Designing a minibinder against a nucleotidyltransferase family protein

The target is a nucleotidyltransferase family protein from Ignavibacteriales.

Target sequence: MSRSELIKILKTLNEETRQKFRGRIVGLFGSYARGDQNETSDVDLLIEKEENISIFVLGGLKVFLEEKLNKRVDIVTTSALRKEIESQIMNELIYL

Starting binder: SMEELLREFRRAAERFRDADDLFRYFQRIARRHRDRRLVRFLRAELRVARRNNESFEELAESFRNNLRDELERFLSQ

Modelled complex:
């Protein structure tokens, strides 16, 4: 799957993500954002969740996205960014 | 049944000391029920929590407040 194909699919999934999981796919990072992905690469996503929603909701989102993409999905929340790795992710982030 | 699973989890969670105990419990549940969607759902929950630095206490609180609704939502898809 190419980066441009992935981005198209993610944009169409974002409305369902918001409605069913109260989250939003903010952007893509990692190998797909850099363009050095292979067939086994994770899809790395930055997700914004509503502050009153527990992280528990995002496990269901991970499974949902993996089923739609047929790829492993790794989710980092915007709140976790402020804690540890913000600059690395933000430097490569492709906003959706 | 979902109600039996949740009741069993609540009782077991009183003995858990950390997230590894919770993970081992979910692995036991997964083997017993032979439900691949349930296994995948529970495993995904733990991976997201660990990736985003959720403590065991935060995860346990989330389970008490939200697990029934989220599990039902997941299984109904």
């Amino acid at each position: 799957m190419s980066r441009s194909e992935l981005i198209k699919i993610l944009k169409t999934l974002n409305e369902e993500t918001r409605q069913k999981f109260r989250g939003r796919i903010v952007g893509l990072f990692g190998s797909y954002a850099r363009g050095d992905q292979n067939e086994t690469s994770d899809v790395d996503l930055l997700i914004e969740k509503e502050e009153n929603i527990s992280i528990f909701v995002l496990g269901g989102l991970k499974v949902f996205l993996e089923e739609k993409l047929n790829k492993r999905v790794d989710i980092v929340t915007t709140s976790a960014l402020r804690k540890e790795i913000e600059s690395q992710i933000m430097n490569e982030l492709i906003y959706l | 049944s979902m109600e039996e699973l949740l009741r069993e989890f609540r009782r077991a969670a009183e003995r858990f000391r950390d997230a590894d105990d919770l993970f081992r419990y979910f692995q036991r549940i997964a083997r017993r029920h032979r439900d691949r969607r349930l296994v995948r759902f529970l495993r995904a929950e733990l991976r997201v929590a660990r990736r985003n630095n959720e403590s065991f206490e935060e995860l346990a609180e989330s389970f008490r407040n939200n697990l029934r609704d989220e599990l039902e939502r997941f299984l109904s898809q």

Every structure and every effect on binding described here is a computer prediction, not a measurement.

Step 1. The starting binder is the parent, the best design so far. Its Ser62 hydrogen-bonds to the target's Ser54, which its Asn66 also touches. What happens with phenylalanine in place of Ser62 and leucine in place of Asn66?

Prediction: Binding is much weaker, and the binder cannot be placed reliably. Two hydrophobic side chains may suit this polar spot poorly. The parent stays, as it does unless a variant improves on it.

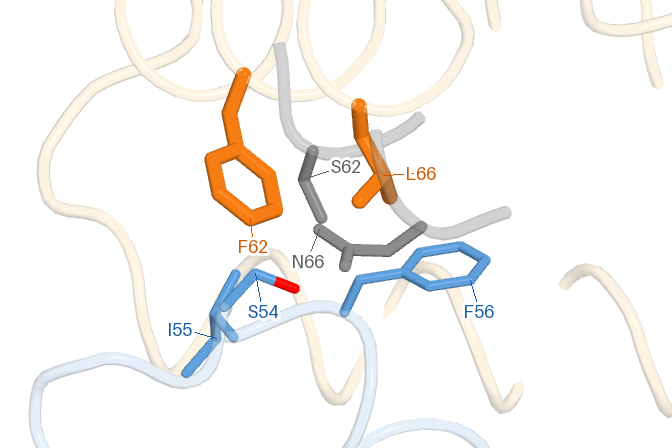
Phe62 and Leu66 overlaid on the parent's pose near target Ser54, Ile55 and Phe56, with old side chains gray, new ones orange and target residues blue. The close-ups each come from a single predicted structure, whose polar contacts are dashed; the discussion ignores those that don't recur across predictions.

Step 2. Binder Arg40 rests on the target's Val63 and forms salt bridges with its Glu66 and Glu67, while binder Gln77 makes no lasting contact. What about tyrosine in place of Arg40 and aspartate in place of Gln77?

Prediction: Weaker binding results, with an uncertain pose. Lost charge pairing or the ring's bulk could be responsible, but the substitutions cannot be separated.

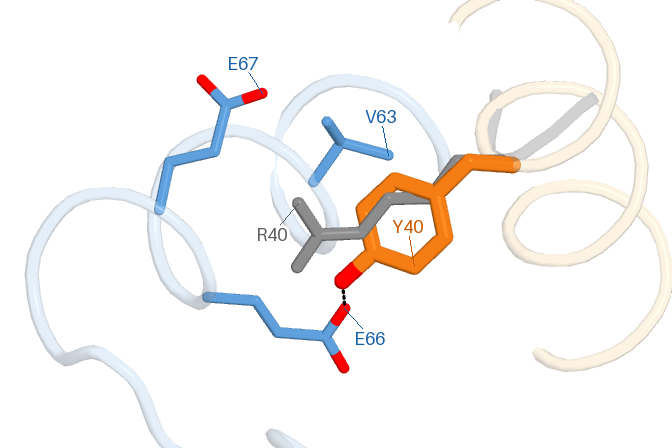
Tyrosine in place of Arg40, near target Val63, Glu66 and Glu67.

Step 3. The binder's loop residue Glu54 lies against target Ile55, and its Phe74 against target Val63. How does it fare with aspartate in place of Glu54 and tryptophan in place of Phe74?

Prediction: It binds more weakly, and no dependable pose emerges. Aspartate offers isoleucine less nonpolar surface, and tryptophan needs more room; either might matter.

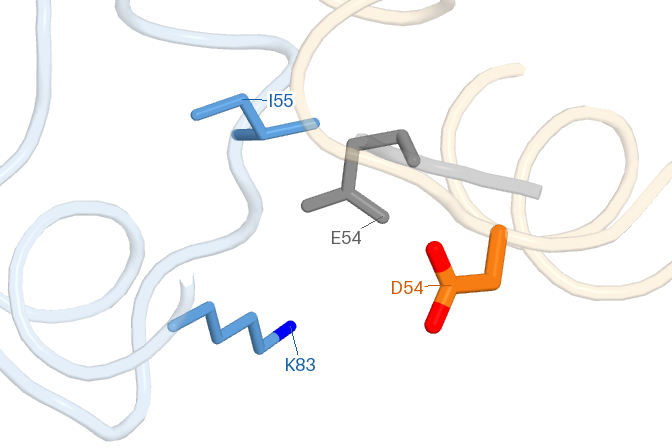
Aspartate in place of Glu54, overlaid on the parent's pose near target Ile55 and Lys83.

Step 4. Ala44, in the binder's third helix, sits against the target's Gly59 and Lys62. What does glutamine in place of Ala44 do?

Prediction: Binding weakens greatly, leaving the pose unclear. Glycine lets a neighbouring helix approach closely, so there is probably room for little more than alanine's methyl group.

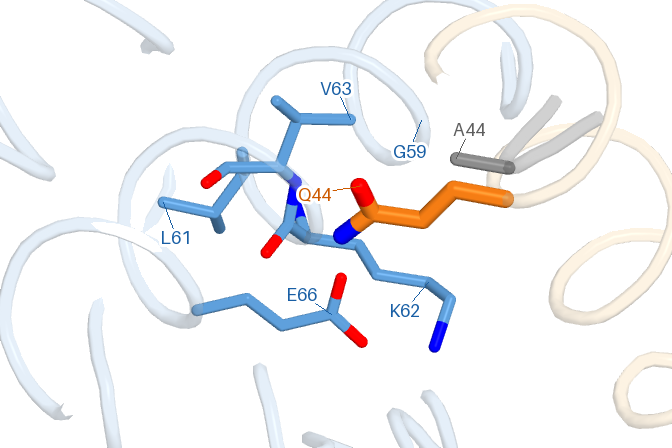
Glutamine in place of Ala44, overlaid on the parent's pose near target Gly59, Lys62 and Val63.

Step 5. Binder Glu54 touches the target's Ile55. What follows from tyrosine in place of Glu54?

Prediction: Binding is stronger, and this variant becomes the parent. Tyr54 keeps the contact, and binder Leu59 now reaches the same isoleucine. An aromatic ring likely covers that hydrophobic side chain better than a charged group does.

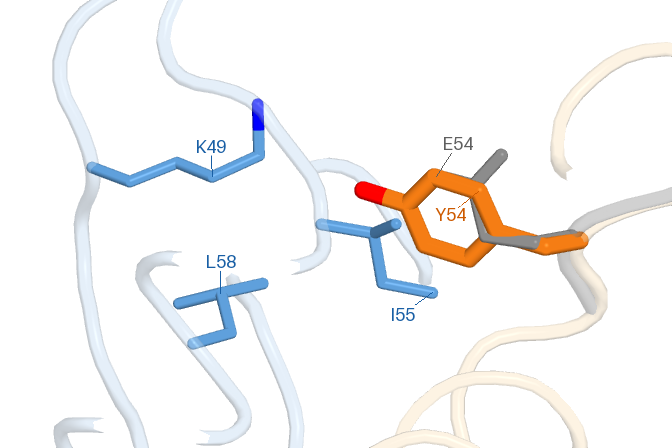
Tyrosine in place of Glu54, near target Lys49, Ile55 and Leu58.

Step 6. Binder Asn52 hydrogen-bonds to the backbone of target Ile75 and Thr77 and to the Thr77 side chain, and touches Ala80. Binder Leu59 meets target Ile55. What about arginine in place of Asn52 and isoleucine in place of Leu59?

Prediction: Binding is far weaker, with no trustworthy pose. Long arginine probably cannot reproduce the short amide's bonds to the target's strand, though Ile59 may share the blame.

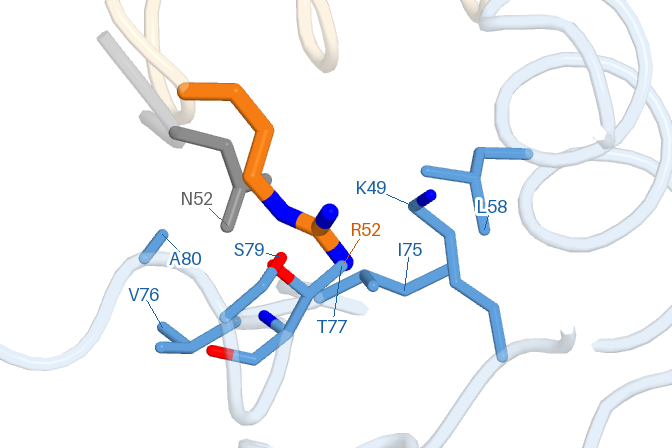
Arginine in place of Asn52, overlaid on the parent's pose near target Ile75, Thr77 and Ala80.

Step 7. Val48, in the binder's third helix, nestles against the target's Leu58 and Lys62. What is the effect of proline in place of Val48?

Prediction: Much weaker binding follows, and the pose is unresolved. Proline lacks a backbone NH and likely distorts the helix that carries much of the interface.

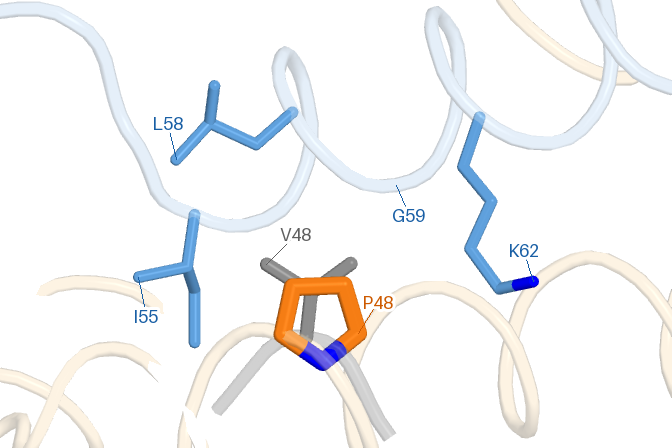
Proline in place of Val48, near target Ile55, Leu58 and Lys62.

Step 8. Binder Phe41 covers the target's Phe56, Gly59 and Gly60, and binder Phe74 touches its Val63. What happens with asparagine in place of Phe41 and tyrosine in place of Phe74?

Prediction: Binding is weaker. Asn41 only grazes target Gly59 and Val63, while Tyr74 lies on target Phe56 and Gly60 and hydrogen-bonds to the Phe56 backbone. Binder Arg37 gains a salt bridge and Arg40 loses one. The new contacts seemingly cannot replace a ring over the flat glycine patch.

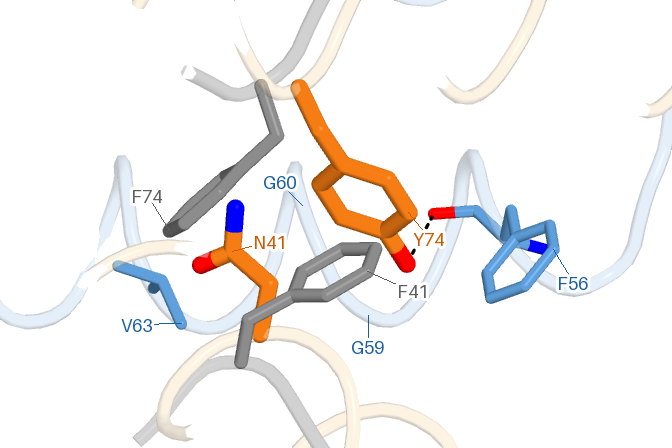
Asn41 and Tyr74 in place of phenylalanines, near target Phe56, Gly59, Gly60 and Val63.

Step 9. Binder Arg40 contacts target Val63, Glu66 and Glu67. Binder Glu45 lies on target Phe56 and Gly59, hydrogen-bonding to the glycine's backbone. What about glutamine in place of Arg40 and threonine in place of Glu45?

Prediction: Binding is much stronger, and both substitutions enter the parent. Gln40 keeps only Val63, and Thr45 fits against target Ile55 and Phe56. Binder Arg37 now pairs with target Glu67, and binder Glu70 reaches target Val57. Removing a charge from a hydrophobic patch may explain the gain, although neither substitution is tested alone.

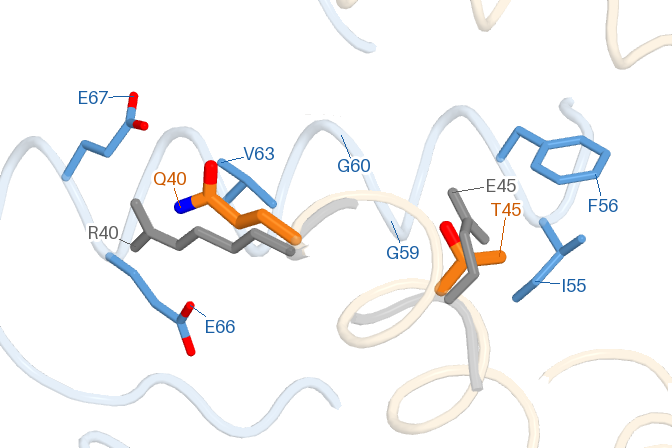
Thr45 and Gln40 in place of glutamate and arginine, near target Ile55, Phe56, Val63 and Glu67.

Step 10. Binder Tyr54 touches target Ile55, and binder Phe74 touches target Val63. What comes of glutamate in place of Tyr54 and tryptophan in place of Phe74?

Prediction: The variant binds more weakly. Both contacts persist, and Trp74 adds target Gly60. Undoing step 5 plausibly accounts for the loss, so tryptophan's own effect remains unknown.

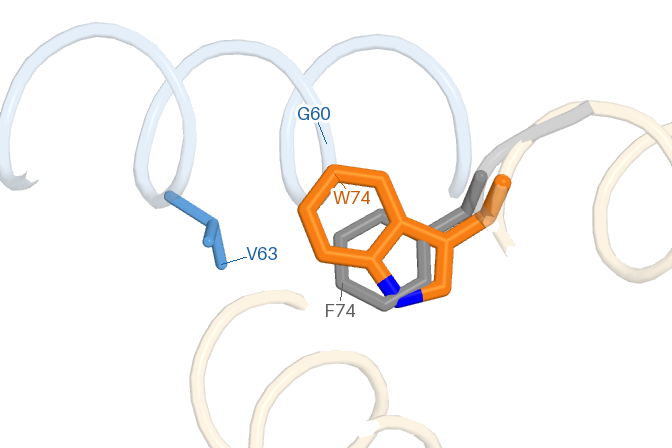
Tryptophan in place of Phe74, near target Gly60 and Val63.

Step 11. Binder Asn66 leans on target Ser54, and binder Arg73 just brushes target Lys20. What about tyrosine in place of Asn66 and lysine in place of Arg73?

Prediction: Binding is about the same, so neither is kept. Tyr66 still meets Ser54, Lys73 has no lasting partner, and binder Asn53 gains a hydrogen bond to target Arg82. Position 66 apparently has room for a ring, making bulk there a less likely explanation for step 1.

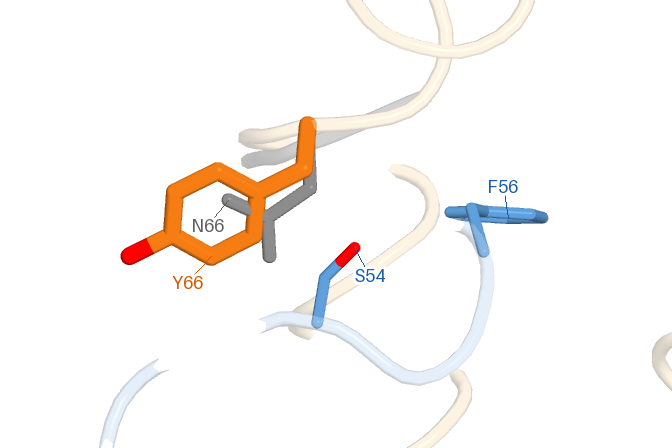
Tyrosine in place of Asn66, near target Ser54 and Phe56.

Step 12. Binder Ala44 faces target Gly59 and Lys62, while binder Asn52 bonds to target Ile75 and Thr77 and touches Val76 and Ala80. What happens with methionine in place of Ala44 and alanine in place of Asn52?

Prediction: Binding drops sharply, and the binder finds no convincing position. Methionine may crowd the site as glutamine seemed to, and alanine's side chain cannot hydrogen-bond. Either could suffice.

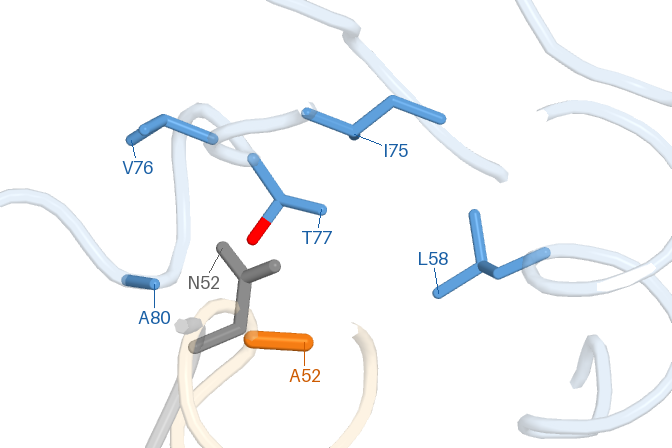
Alanine in place of Asn52, near target Ile75, Val76, Thr77 and Ala80.

Step 13. Binder Thr45 contacts target Ile55 and Phe56, and binder Arg73 skims target Lys20. How do phenylalanine in place of Thr45 and tryptophan in place of Arg73 fare?

Prediction: Binding is far weaker. Phe45 keeps both partners and Trp73 settles on target Lys20 and Phe21, but binder Leu59, Asn66 and Glu70 lose contacts with target Ile55, Ser54 and Val57, respectively. The added bulk may lever the binder's fourth helix out of position.

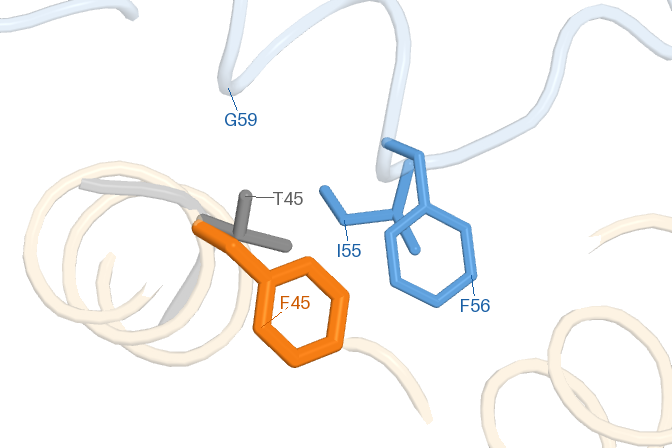
Phenylalanine in place of Thr45, near target Ile55, Phe56 and Gly59.

Step 14. Binder Asp18 has no steady contact with the target, and binder Glu70 lies along target Phe56 and Val57. What about threonine in place of Asp18 and aspartate in place of Glu70?

Prediction: Stronger binding makes this the new parent. Asp70 stays on Phe56 and hydrogen-bonds to target Ser54, while Thr18 makes no lasting contact. Binder Phe41 leaves target Gly59, and binder Arg47 nears the like-charged target Arg72. The new hydrogen bond is a plausible cause, but Thr18 could contribute indirectly.

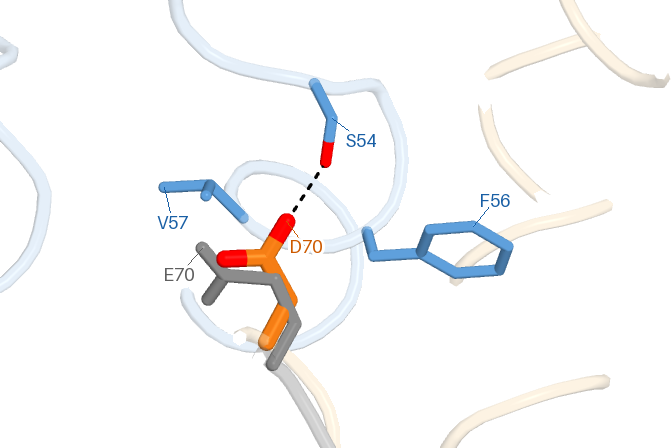
Aspartate in place of Glu70, near target Ser54, Phe56 and Val57.

Step 15. Binder Ser62 now rests against target Phe56. What does aspartate in place of Ser62 do?

Prediction: Binding is essentially unchanged, and serine stays. Asp62 touches target Ser54, Ile55 and Phe56 and hydrogen-bonds to the Ile55 backbone. The cost of pulling a charge out of water may cancel these gains.

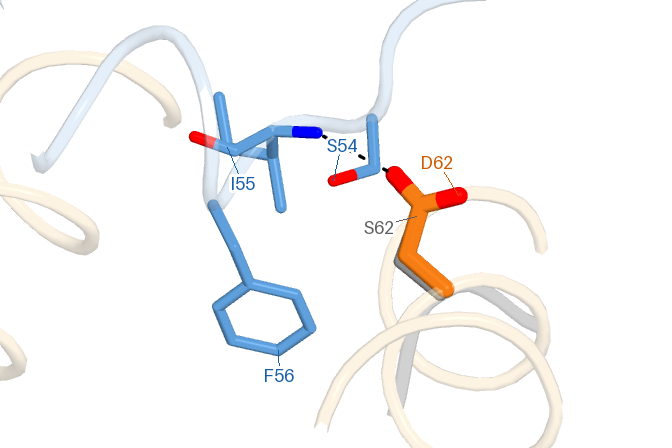
Aspartate in place of Ser62, near target Ser54, Ile55 and Phe56.

Step 16. Binder Ala49 touches target Ile55. What follows from aspartate in place of Ala49?

Prediction: Binding hardly changes, and the parent stands. Asp49 keeps the contact, perhaps with its charge pointing toward water.

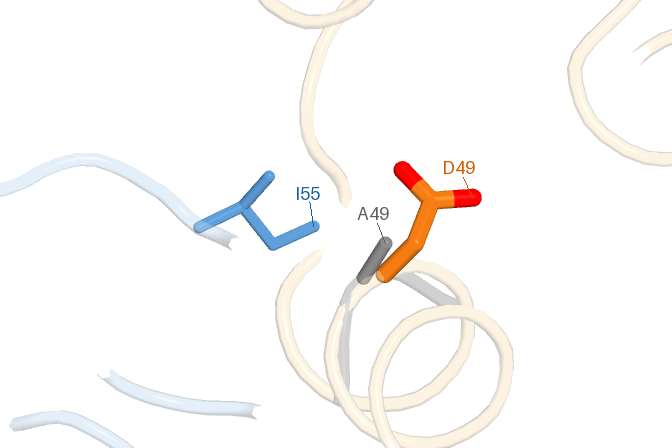
Aspartate in place of Ala49, beside target Ile55.

Step 17. Binder Val48 meets target Ile55, Leu58 and Lys62, and binder Ser62 meets target Phe56. What about threonine in place of Val48 and aspartate in place of Ser62?

Prediction: Binding stays about level, so neither is adopted. Thr48 keeps Ile55 and Leu58 but loses Lys62, and Asp62 repeats its contacts from step 15. Threonine's valine-like shape probably preserves the fit.

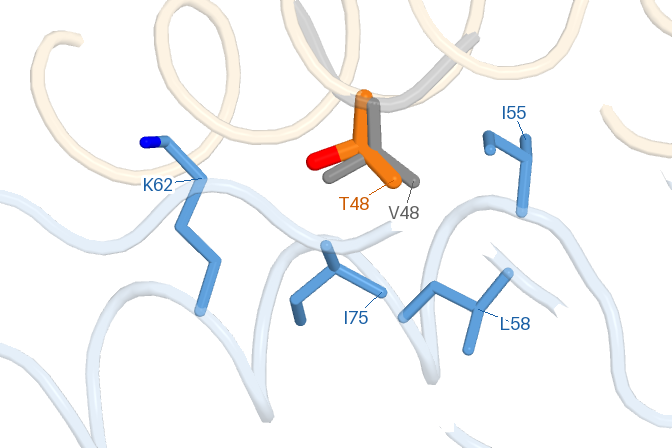
Threonine in place of Val48, near target Ile55, Leu58 and Lys62.

The best design is the one from step 14. It carries Thr18, Gln40, Thr45, Tyr54 and Asp70, and its predicted binding is much stronger than the starting binder's, with a confidently modelled interface.

Final binder: SMEELLREFRRAAERFRTADDLFRYFQRIARRHRDRRLVQFLRATLRVARRNNYSFEELAESFRNNLRDDLERFLSQ

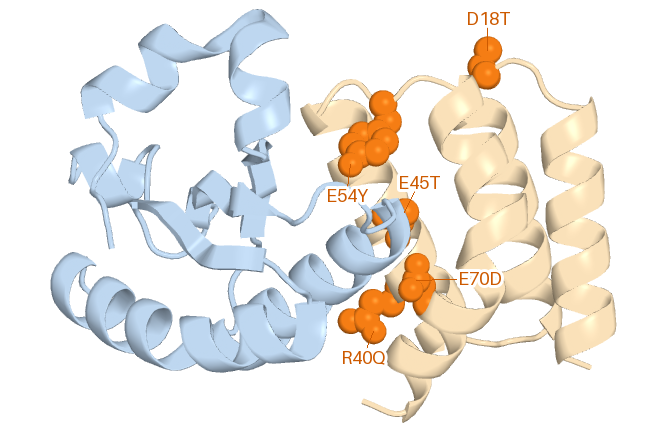
The final complex, with the target pale blue, the binder pale orange and substituted side chains as orange spheres.

The predictions favor a close, largely nonpolar fit over the target's helix from Ile55 to Val63. On the binder, that means an aromatic ring at 41, tiny alanine at 44, compact uncharged side chains at 45 and 48, and tyrosine at 54. Binder Leu59, Phe63, Leu67 and Phe74 complete the cover.

Around this core, the favored designs make polar contacts: binder Asn52 with the target's strand at Ile75 and Thr77, Asp70 with target Ser54, Arg37 with target Glu67, and Arg51 with target Asp74. Binder position 40 can do without its charge, while 49 and 62 tolerate aspartate without predicted benefit.

The predictions argue against a longer side chain at binder position 44, proline at 48 and glutamate at 54. Less certainly, because these come in pairs, they also disfavor large rings at 45 or 62 and the loss of Phe41 or Asn52. Extra contacts alone do not ensure stronger predicted binding.